Side-chain replacements in a minibinder for a Clp amino terminal domain protein

The target is a Clp amino terminal domain-containing protein, a pathogenicity island component from Micromonospora rhizosphaerae.

Target sequence: MGQFLSSGQGDPIESDPFEGAEVAAGLDRAREISLAYRHRDTGTSHLLLSLVEDDAGEAAAILRALGVDPAAVRERVQQDLASAPAVLPPPTAE

Starting binder sequence: MSAKEFLKKAAENGKKLIEFAKERGKEELAKKLEERLKELEKNIEKAEKEGLDWEEVLRKYGSLALLIEAASDEYVLKILLEAEEKAKKKAS

The predicted pose of the binder on its target:
């Protein structure tokens, strides 16, 4: 997941389809979630949570169409993330 | 990464997830994933051949693509398979 964090130099002049889109918001949110849990890496668990935390979101609708309960997924991932030890130090004056 | 590259990568990864689900005996999940992936592939082909707006394809299928990216990890895949199995068991 960290591979989404940087891009090469100057991209094409067309508007970046990720700006303002649900895709860009989901990736940014996954990073915010990993930082809030003080995890070293932004991984697939954080991405999954960012996608399913909104019950009305498209990802939740897709999971329901696949026969997967998105609320159960969200709760399970939230519990797993909360149980994982924080590996980053908490924010400090340093 | 361009929208085209992102969506094509998701289509490739989705095929791998379908095969993994089939190998674990999750045929109903694999079939539903296959149907959604066929939709995505069809829209990618149309965009390439007929000049469909890649932004529109990304808007419609970007969330599916992100879910597939997350499910490339075995942990996430196991969660999805378990949640599908539990939902199927209750529906029976």
């Amino acid at each position: 997941m960290g591979q989404f964090l940087s891009s090469g130099q100057g991209d094409p002049i067309e508007s970046d389809p990720f700006e303002g889109a649900e895709v860009a918001a989901g990736l940014d949110r996954a990073r915010e979630i990993s930082l809030a849990y003080r995890h070293r890496d932004t991984g697939t668990s954080h991405l999954l949570l960012s996608l399913v935390e909104d019950d009305a979101g498209e990802a939740a609708a897709i999971l329901r169409a696949l026969g997967v309960d998105p609320a159960a997924v969200r709760e399970r991932v939230q519990q797993d993330l909360a149980s994982a030890p924080a590996v980053l130090p908490p924010p400090t004056a340093e | 990464m361009s929208a085209k590259e992102f969506l094509k990568k998701a289509a490739e990864n989705g095929k791998k997830l379908i095969e993994f689900a089939k190998e674990r005996g999750k045929e109903e999940l694999a079939k539903k994933l296959e149907e959604r992936l066929k939709e995505l592939e069809k829209n990618i082909e149309k965009a390439e051949k007929e000049g469909l707006d890649w932004e529109e394809v990304l808007r419609k299928y970007g969330s599916l693509a992100l879910l597939i990216e997350a499910a490339s990890d075995e942990y996430v895949l196991k969660i999805l398979l378990e949640a599908e199995e539990k939902a199927k068991k209750k529906a029976s």

All structures and binding changes here are predicted by a computational model rather than measured.

Candidate 1 makes the replacements F6M, D73G and E84N in the starting binder, our initial template. Should it be considered a gain-of-binding variant?

Result: No, it is predicted to lose binding heavily. In the template, Phe6 rests against target Phe18 and Val23, Asp73 against target Thr44, and Glu84 against target Val68. The candidate cannot be placed reliably on the target. Losing the aromatic ring or loosening a loop with glycine could be responsible, but the effects cannot be separated.

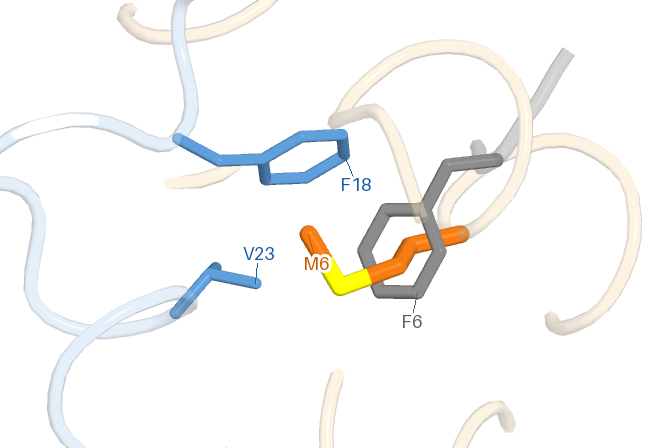
F6M laid onto the template's pose, with the old side chain gray, the new one orange, and target Phe18 and Val23 blue. Dashes in these pictures mark polar contacts in a single prediction; the text counts only contacts that most of the models share.

Would E69K, candidate 2, be considered an affinity-maturing change?

Result: No, predicted affinity erodes sharply. Binder Glu69, in helix 3, lies against target Phe4, and with lysine there no dependable binding arrangement emerges. This template tolerates the charge reversal poorly, although a contact with an uncharged ring does not explain why.

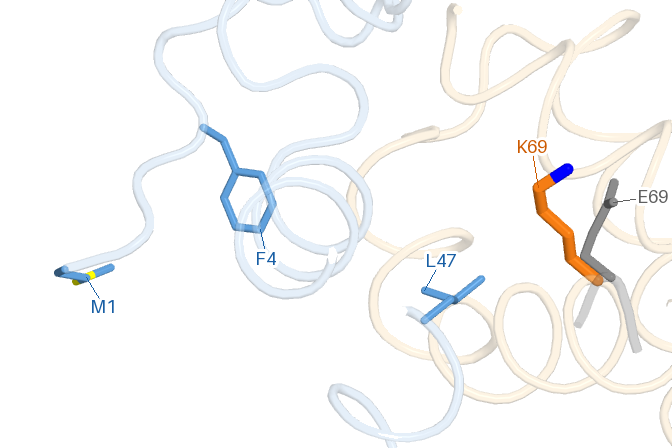
E69K with target Met1, Phe4 and Leu47.

Would candidate 3, carrying S63K, bind the target more strongly or more weakly?

Result: Far more weakly, the model suggests. Binder Ser63, in helix 3, sits against target Glu58, so lysine might seem to offer a salt bridge. Instead, the modelled complex becomes uncertain. Perhaps the site has too little room for a long side chain, whatever its charge.

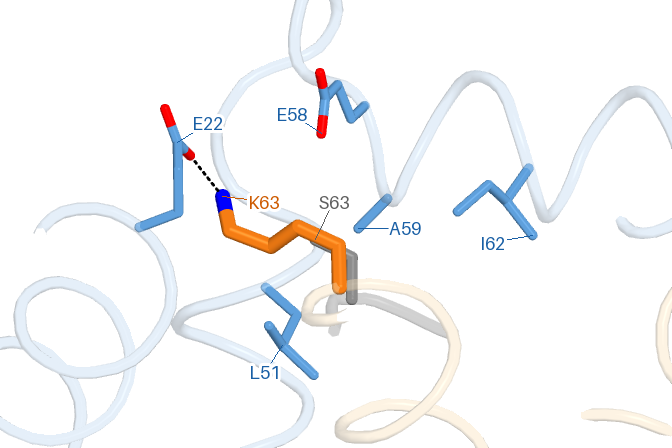
S63K with target Glu22, Glu58 and Ile62.

Before candidate 4 goes on an order sheet, do its replacements A3D, L29Y and A70K hurt binding?

Result: Yes, predicted binding suffers badly. In the template, Ala3 touches target Pro17, Leu29 grazes target Leu66, and Ala70 meets target Leu47. The candidate has no convincing placement. Forcing a charged lysine into alanine's small hydrophobic site is a plausible cause, though the other replacements may contribute.

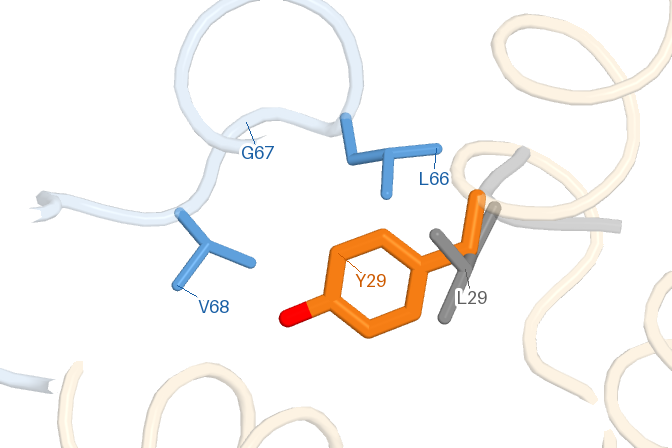
L29Y with target Leu66, Gly67 and Val68.

Is candidate 5, with A3N, L80M and E84M, predicted to strengthen or weaken binding?

Result: It is predicted to weaken it. Binder position 3 gives up target Pro17 for glancing contacts with Glu19 and Gly20. In binder helix 4, Met80 meets target Val68 where leucine meets Val73, while Met84 keeps target Val68 and adds Gly67. The new contacts apparently fail to repay those lost, but no single replacement can be blamed.

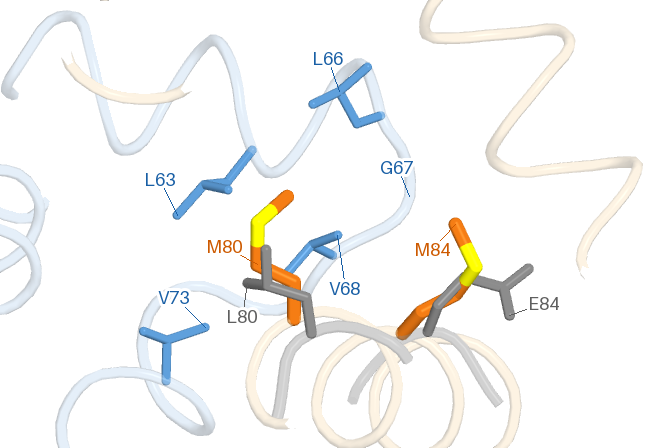
E84M and L80M with target Gly67, Val68 and Val73.

How would you describe the impact on binding of K32E, L66T and D73A, combined in candidate 6?

Result: Strongly negative, by prediction. The template's Lys32 leans on target Leu66, and its Asp73 on target Thr44. The binder's own Leu66 fits among target Val23, Leu27 and Leu51. The candidate finds no trustworthy pose. A short, polar threonine may cover that hydrophobic patch poorly, but Asp73 is also removed in candidate 1 and is another suspect.

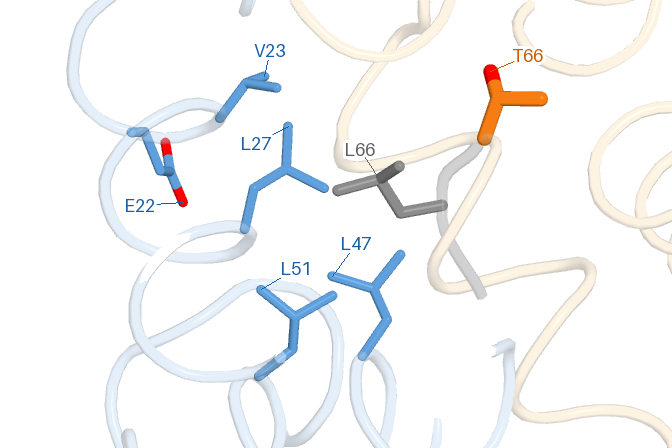
L66T with target Val23, Leu27 and Leu51.

Should candidate 7, with F20K alone, be considered a gain-of-binding variant?

Result: Yes, it is predicted to gain binding, and it becomes the template. Neither phenylalanine nor lysine at this helix 1 position keeps in contact with the target. Elsewhere, binder Leu58 trades target Phe18 for Gly20, and binder Lys78 comes near the similarly charged target Arg76. These contacts do not explain the gain, which may arise indirectly from how the binder's helices settle.

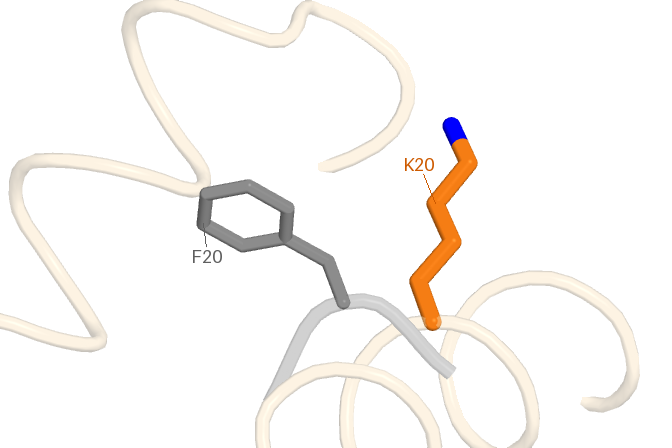
F20K, with no target residue near enough to draw.

Would L58S, L64I and L80M, together in candidate 8, mature the affinity of this new template?

Result: No, they erode its predicted affinity. Binder Leu58 lies against target Gly20 and Val23, whereas serine only brushes them and Glu22. Binder Ile64 preserves the contact with target Ile62. Binder Met80 merely skims target Leu63, Val68 and Val73, in place of leucine's firmer contact with Val73. Looser packing at positions 58 and 80 is a reasonable explanation.

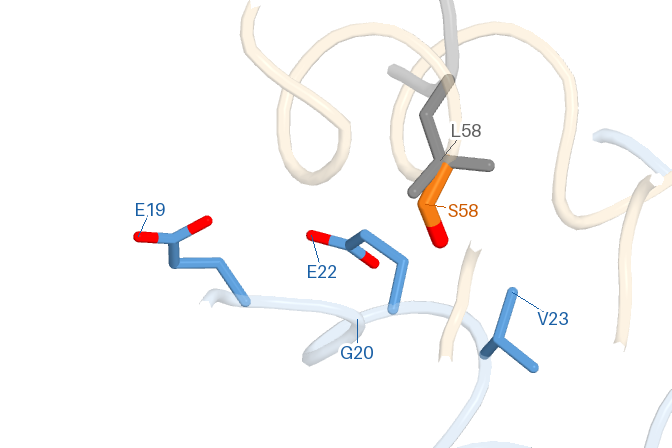
L58S with target Gly20, Glu22 and Val23.

Would Y75R make candidate 9 a stronger or a weaker binder?

Result: Neither; it seems equivalent in the model, and the template stays. Binder Tyr75 touches target Phe4, Ser45 and Asp80, forming a hydrogen bond with the aspartate. Arginine keeps only a faint contact with Ser45, while binder Ile79 picks up target Leu48. Either the tyrosine's interactions contribute little or the added packing offsets their loss.

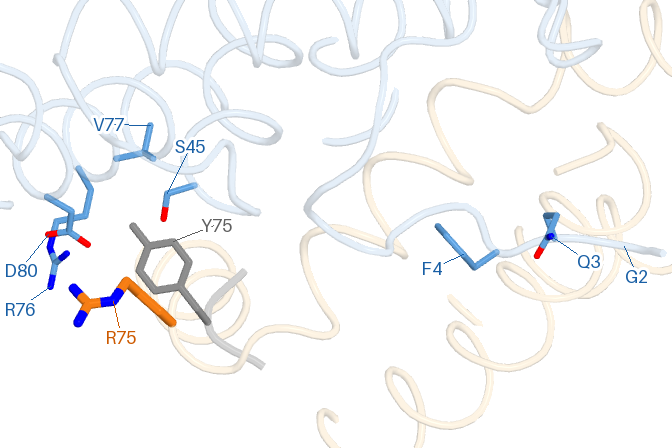
Y75R with target Phe4, Ser45 and Asp80.

Suppose candidate 10, with K32F, L66V and L67V, is up for ordering. Do these replacements hurt binding?

Result: Yes, binding is expected to suffer greatly. Besides altering the binder's Lys32 and Leu66 sites, the candidate shortens binder Leu67, which nestles among target Leu51, Ala59, Ile62 and Leu63. No reliable complex results. Valine has less reach than leucine and favors helices less, so adjacent valines could undermine helix 3, although their effect is not isolated.

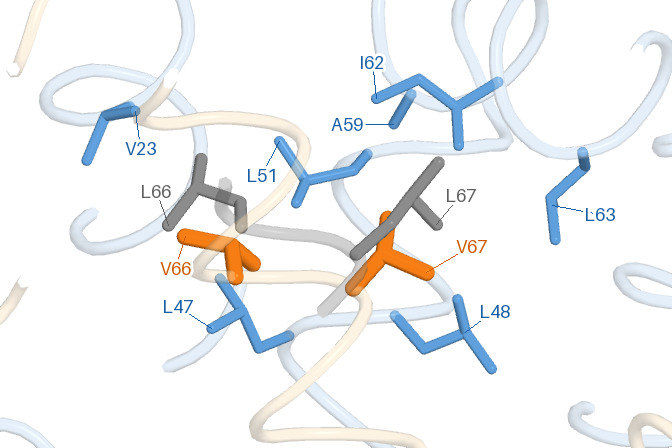
L67V and L66V with target Val23, Leu51, Ala59, Ile62 and Leu63.

Are S2F, K32Y and L33V, in candidate 11, predicted to strengthen or weaken binding?

Result: They are predicted to weaken it greatly. Binder position 2 has no lasting target contact either way. Binder Tyr32 keeps target Leu66 and adds Ile62, but binder Val33 loses leucine's contact with target Leu66, and binder Leu64 loses target Ile62. The bulky ring may displace existing packing while valine falls short of the surface.

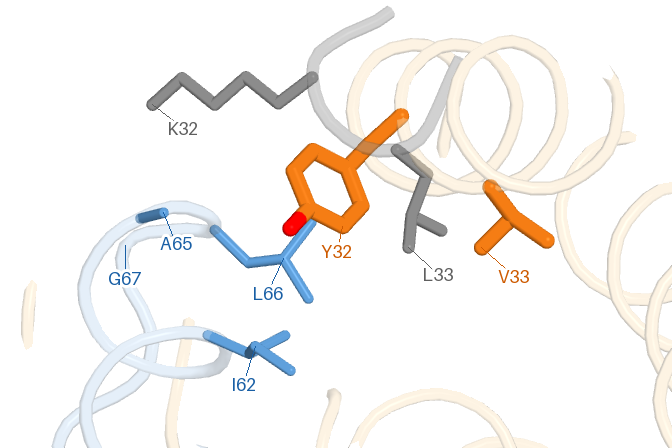
K32Y and L33V with target Ile62 and Leu66.

What impact does K32R, candidate 12, have on binding?

Result: A negligible one, according to the prediction, so it is not kept. Binder Arg32 rests on target Leu66 as lysine does and adds a hydrogen bond to that residue's backbone. Such a bond may bring little because both partners must give up bonds to water to form it.

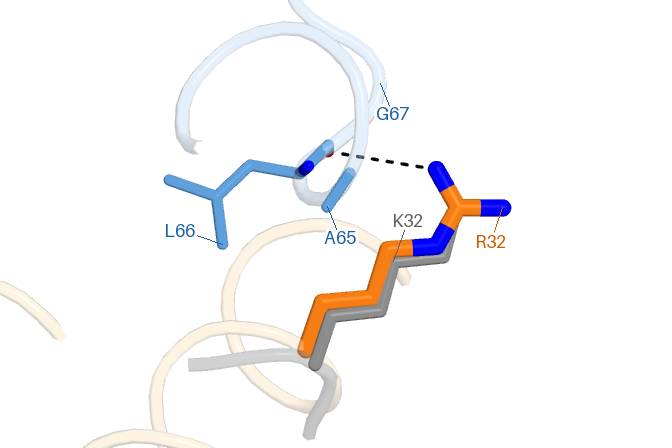
K32R with target Ala65, Leu66 and Gly67.

Does K32L make candidate 13 a gain-of-binding variant?

Result: No, predicted binding is neutral, and the template keeps Lys32. Leucine maintains the contact with target Leu66. Since lysine, arginine and leucine fare alike, this helix 2 position probably uses the hydrocarbon part of its side chain and has little need of charge.

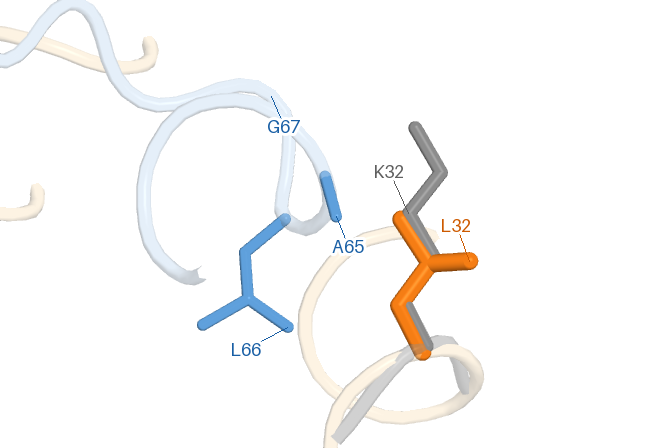
K32L with target Ala65, Leu66 and Gly67.

Would Y61Q, L66V and L67F, in candidate 14, count as affinity-maturing changes?

Result: No, computed affinity falls steeply. Binder Tyr61 has no persistent target contact, while binder Leu66 and Leu67 cover the hydrophobic surface around target Leu51. The candidate's position on the target is left unresolved. Phenylalanine may be too bulky for the site, but L66V, shared with candidate 10, or an internal effect of Y61Q could also account for the loss.

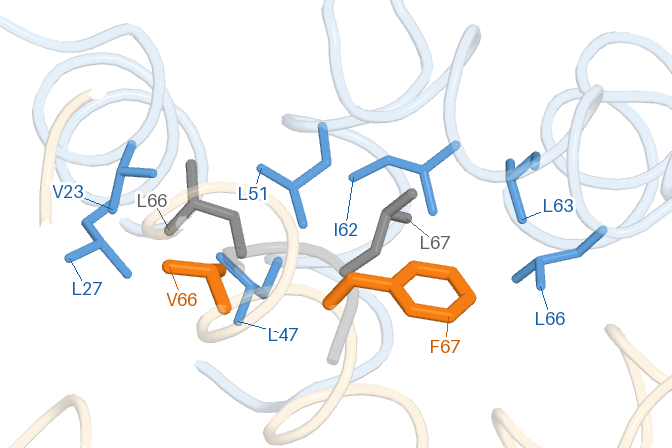
L67F and L66V with target Val23, Leu27, Leu51, Ile62 and Leu63.

Would candidate 15, with L66K, be a stronger or a weaker binder?

Result: Neither; it is predicted to be about equivalent and is not carried forward. Binder Lys66 retains target Leu51 and exchanges Val23 and Leu27 for Phe18. Binder Tyr75 also gains target Gly8 and Gln9, while binder Leu58 loses target Gly20. Lysine's long hydrocarbon stem may stand in for leucine in a way that threonine and valine cannot.

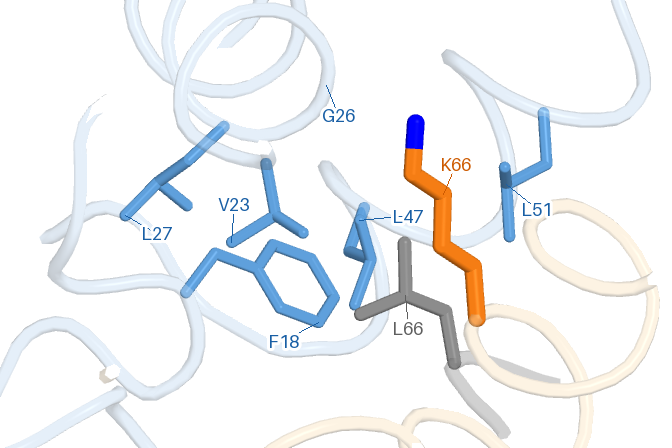
L66K with target Phe18, Val23, Leu27 and Leu51.

Before anyone orders candidate 16, does its replacement L67N hurt binding?

Result: Yes, modelled binding suffers severely. Binder Leu67 fills the site formed by target Leu51, Ala59, Ile62 and Leu63, and with asparagine no credible pose remains. Here the loss belongs to position 67 alone. A polar amide probably sheds water at a cost that these nonpolar neighbors cannot repay.

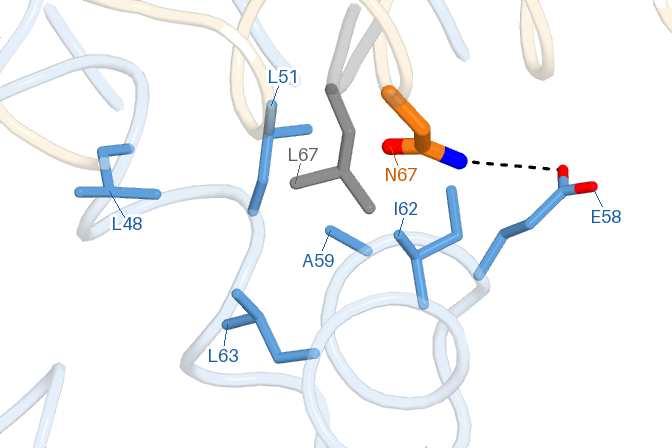
L67N with target Leu51, Ala59, Ile62 and Leu63.

Is candidate 17, combining E69K, Y75R and L80I, predicted to strengthen or weaken binding?

Result: It is predicted to strengthen it, and it becomes the template. Binder Glu69 has no stable target contact in the F20K template, whereas Lys69 lies against target Ile13 and Leu47. Binder Arg75 leaves tyrosine's partners and skims the target loop from Ser7 to Asp11, and binder position 80 shifts from target Val73 to Val68.

Elsewhere, binder Met1 gains a backbone hydrogen bond with target Pro17, binder Arg36 reaches target Ile62, and binder Leu58 regains target Phe18. Binder Leu29 and Leu33 both let go of target Leu66. This suggests that the whole interface resettles, and no single replacement earns the credit. Alone, E69K is predicted to be very harmful in the starting binder and Y75R neutral in the F20K template, so context appears to matter.

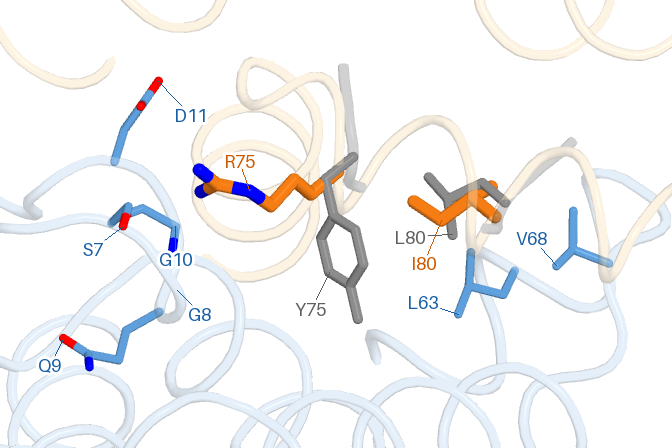
Y75R and L80I with target Ser7 through Asp11, Leu63 and Val68.

The best design overall is candidate 17, which carries F20K, E69K, Y75R and L80I. It is predicted to bind far better than the starting binder, and its interface is modelled with confidence.

Final binder sequence: MSAKEFLKKAAENGKKLIEKAKERGKEELAKKLEERLKELEKNIEKAEKEGLDWEEVLRKYGSLALLIKAASDERVLKIILEAEEKAKKKAS

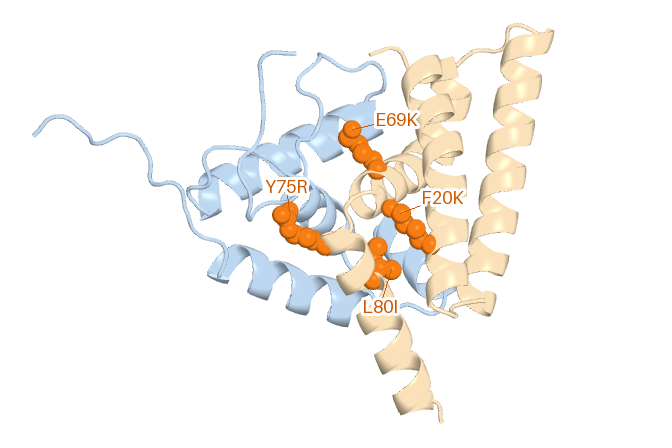
The whole final complex, with the target pale blue, the binder pale orange, and side chains that differ from the start as orange spheres.

The predictions favor a binder whose helix 3 covers the hydrophobic surface around target Leu47, Leu51 and Ile62. The clearest preferences are for nonpolar leucine over asparagine at binder position 67, and small serine over lysine at 63. Position 66 accepts leucine or lysine, suggesting that reach matters. Threonine or valine at 66, lysine at 70, methionine at 80 and removal of Asp73 all merit caution, though they appear only in losing combinations.

Around this core, the favored design sets hydrophobic Phe6 and Leu58 against target Phe18 and Val23, and its Asp73 forms hydrogen bonds with target Thr44 and the backbone of target Asp11. Binder helix 4 supplies aliphatic Val76, Ile79 and Ile80, plus a salt bridge from Glu82 to target Arg76. Binder positions 32 and 75 allow some variety, and gaining or losing a hydrogen bond there changes little. The predictions also favor binder Lys20, away from the interface, and support Lys69 only in the company of Lys20, Arg75 and Ile80.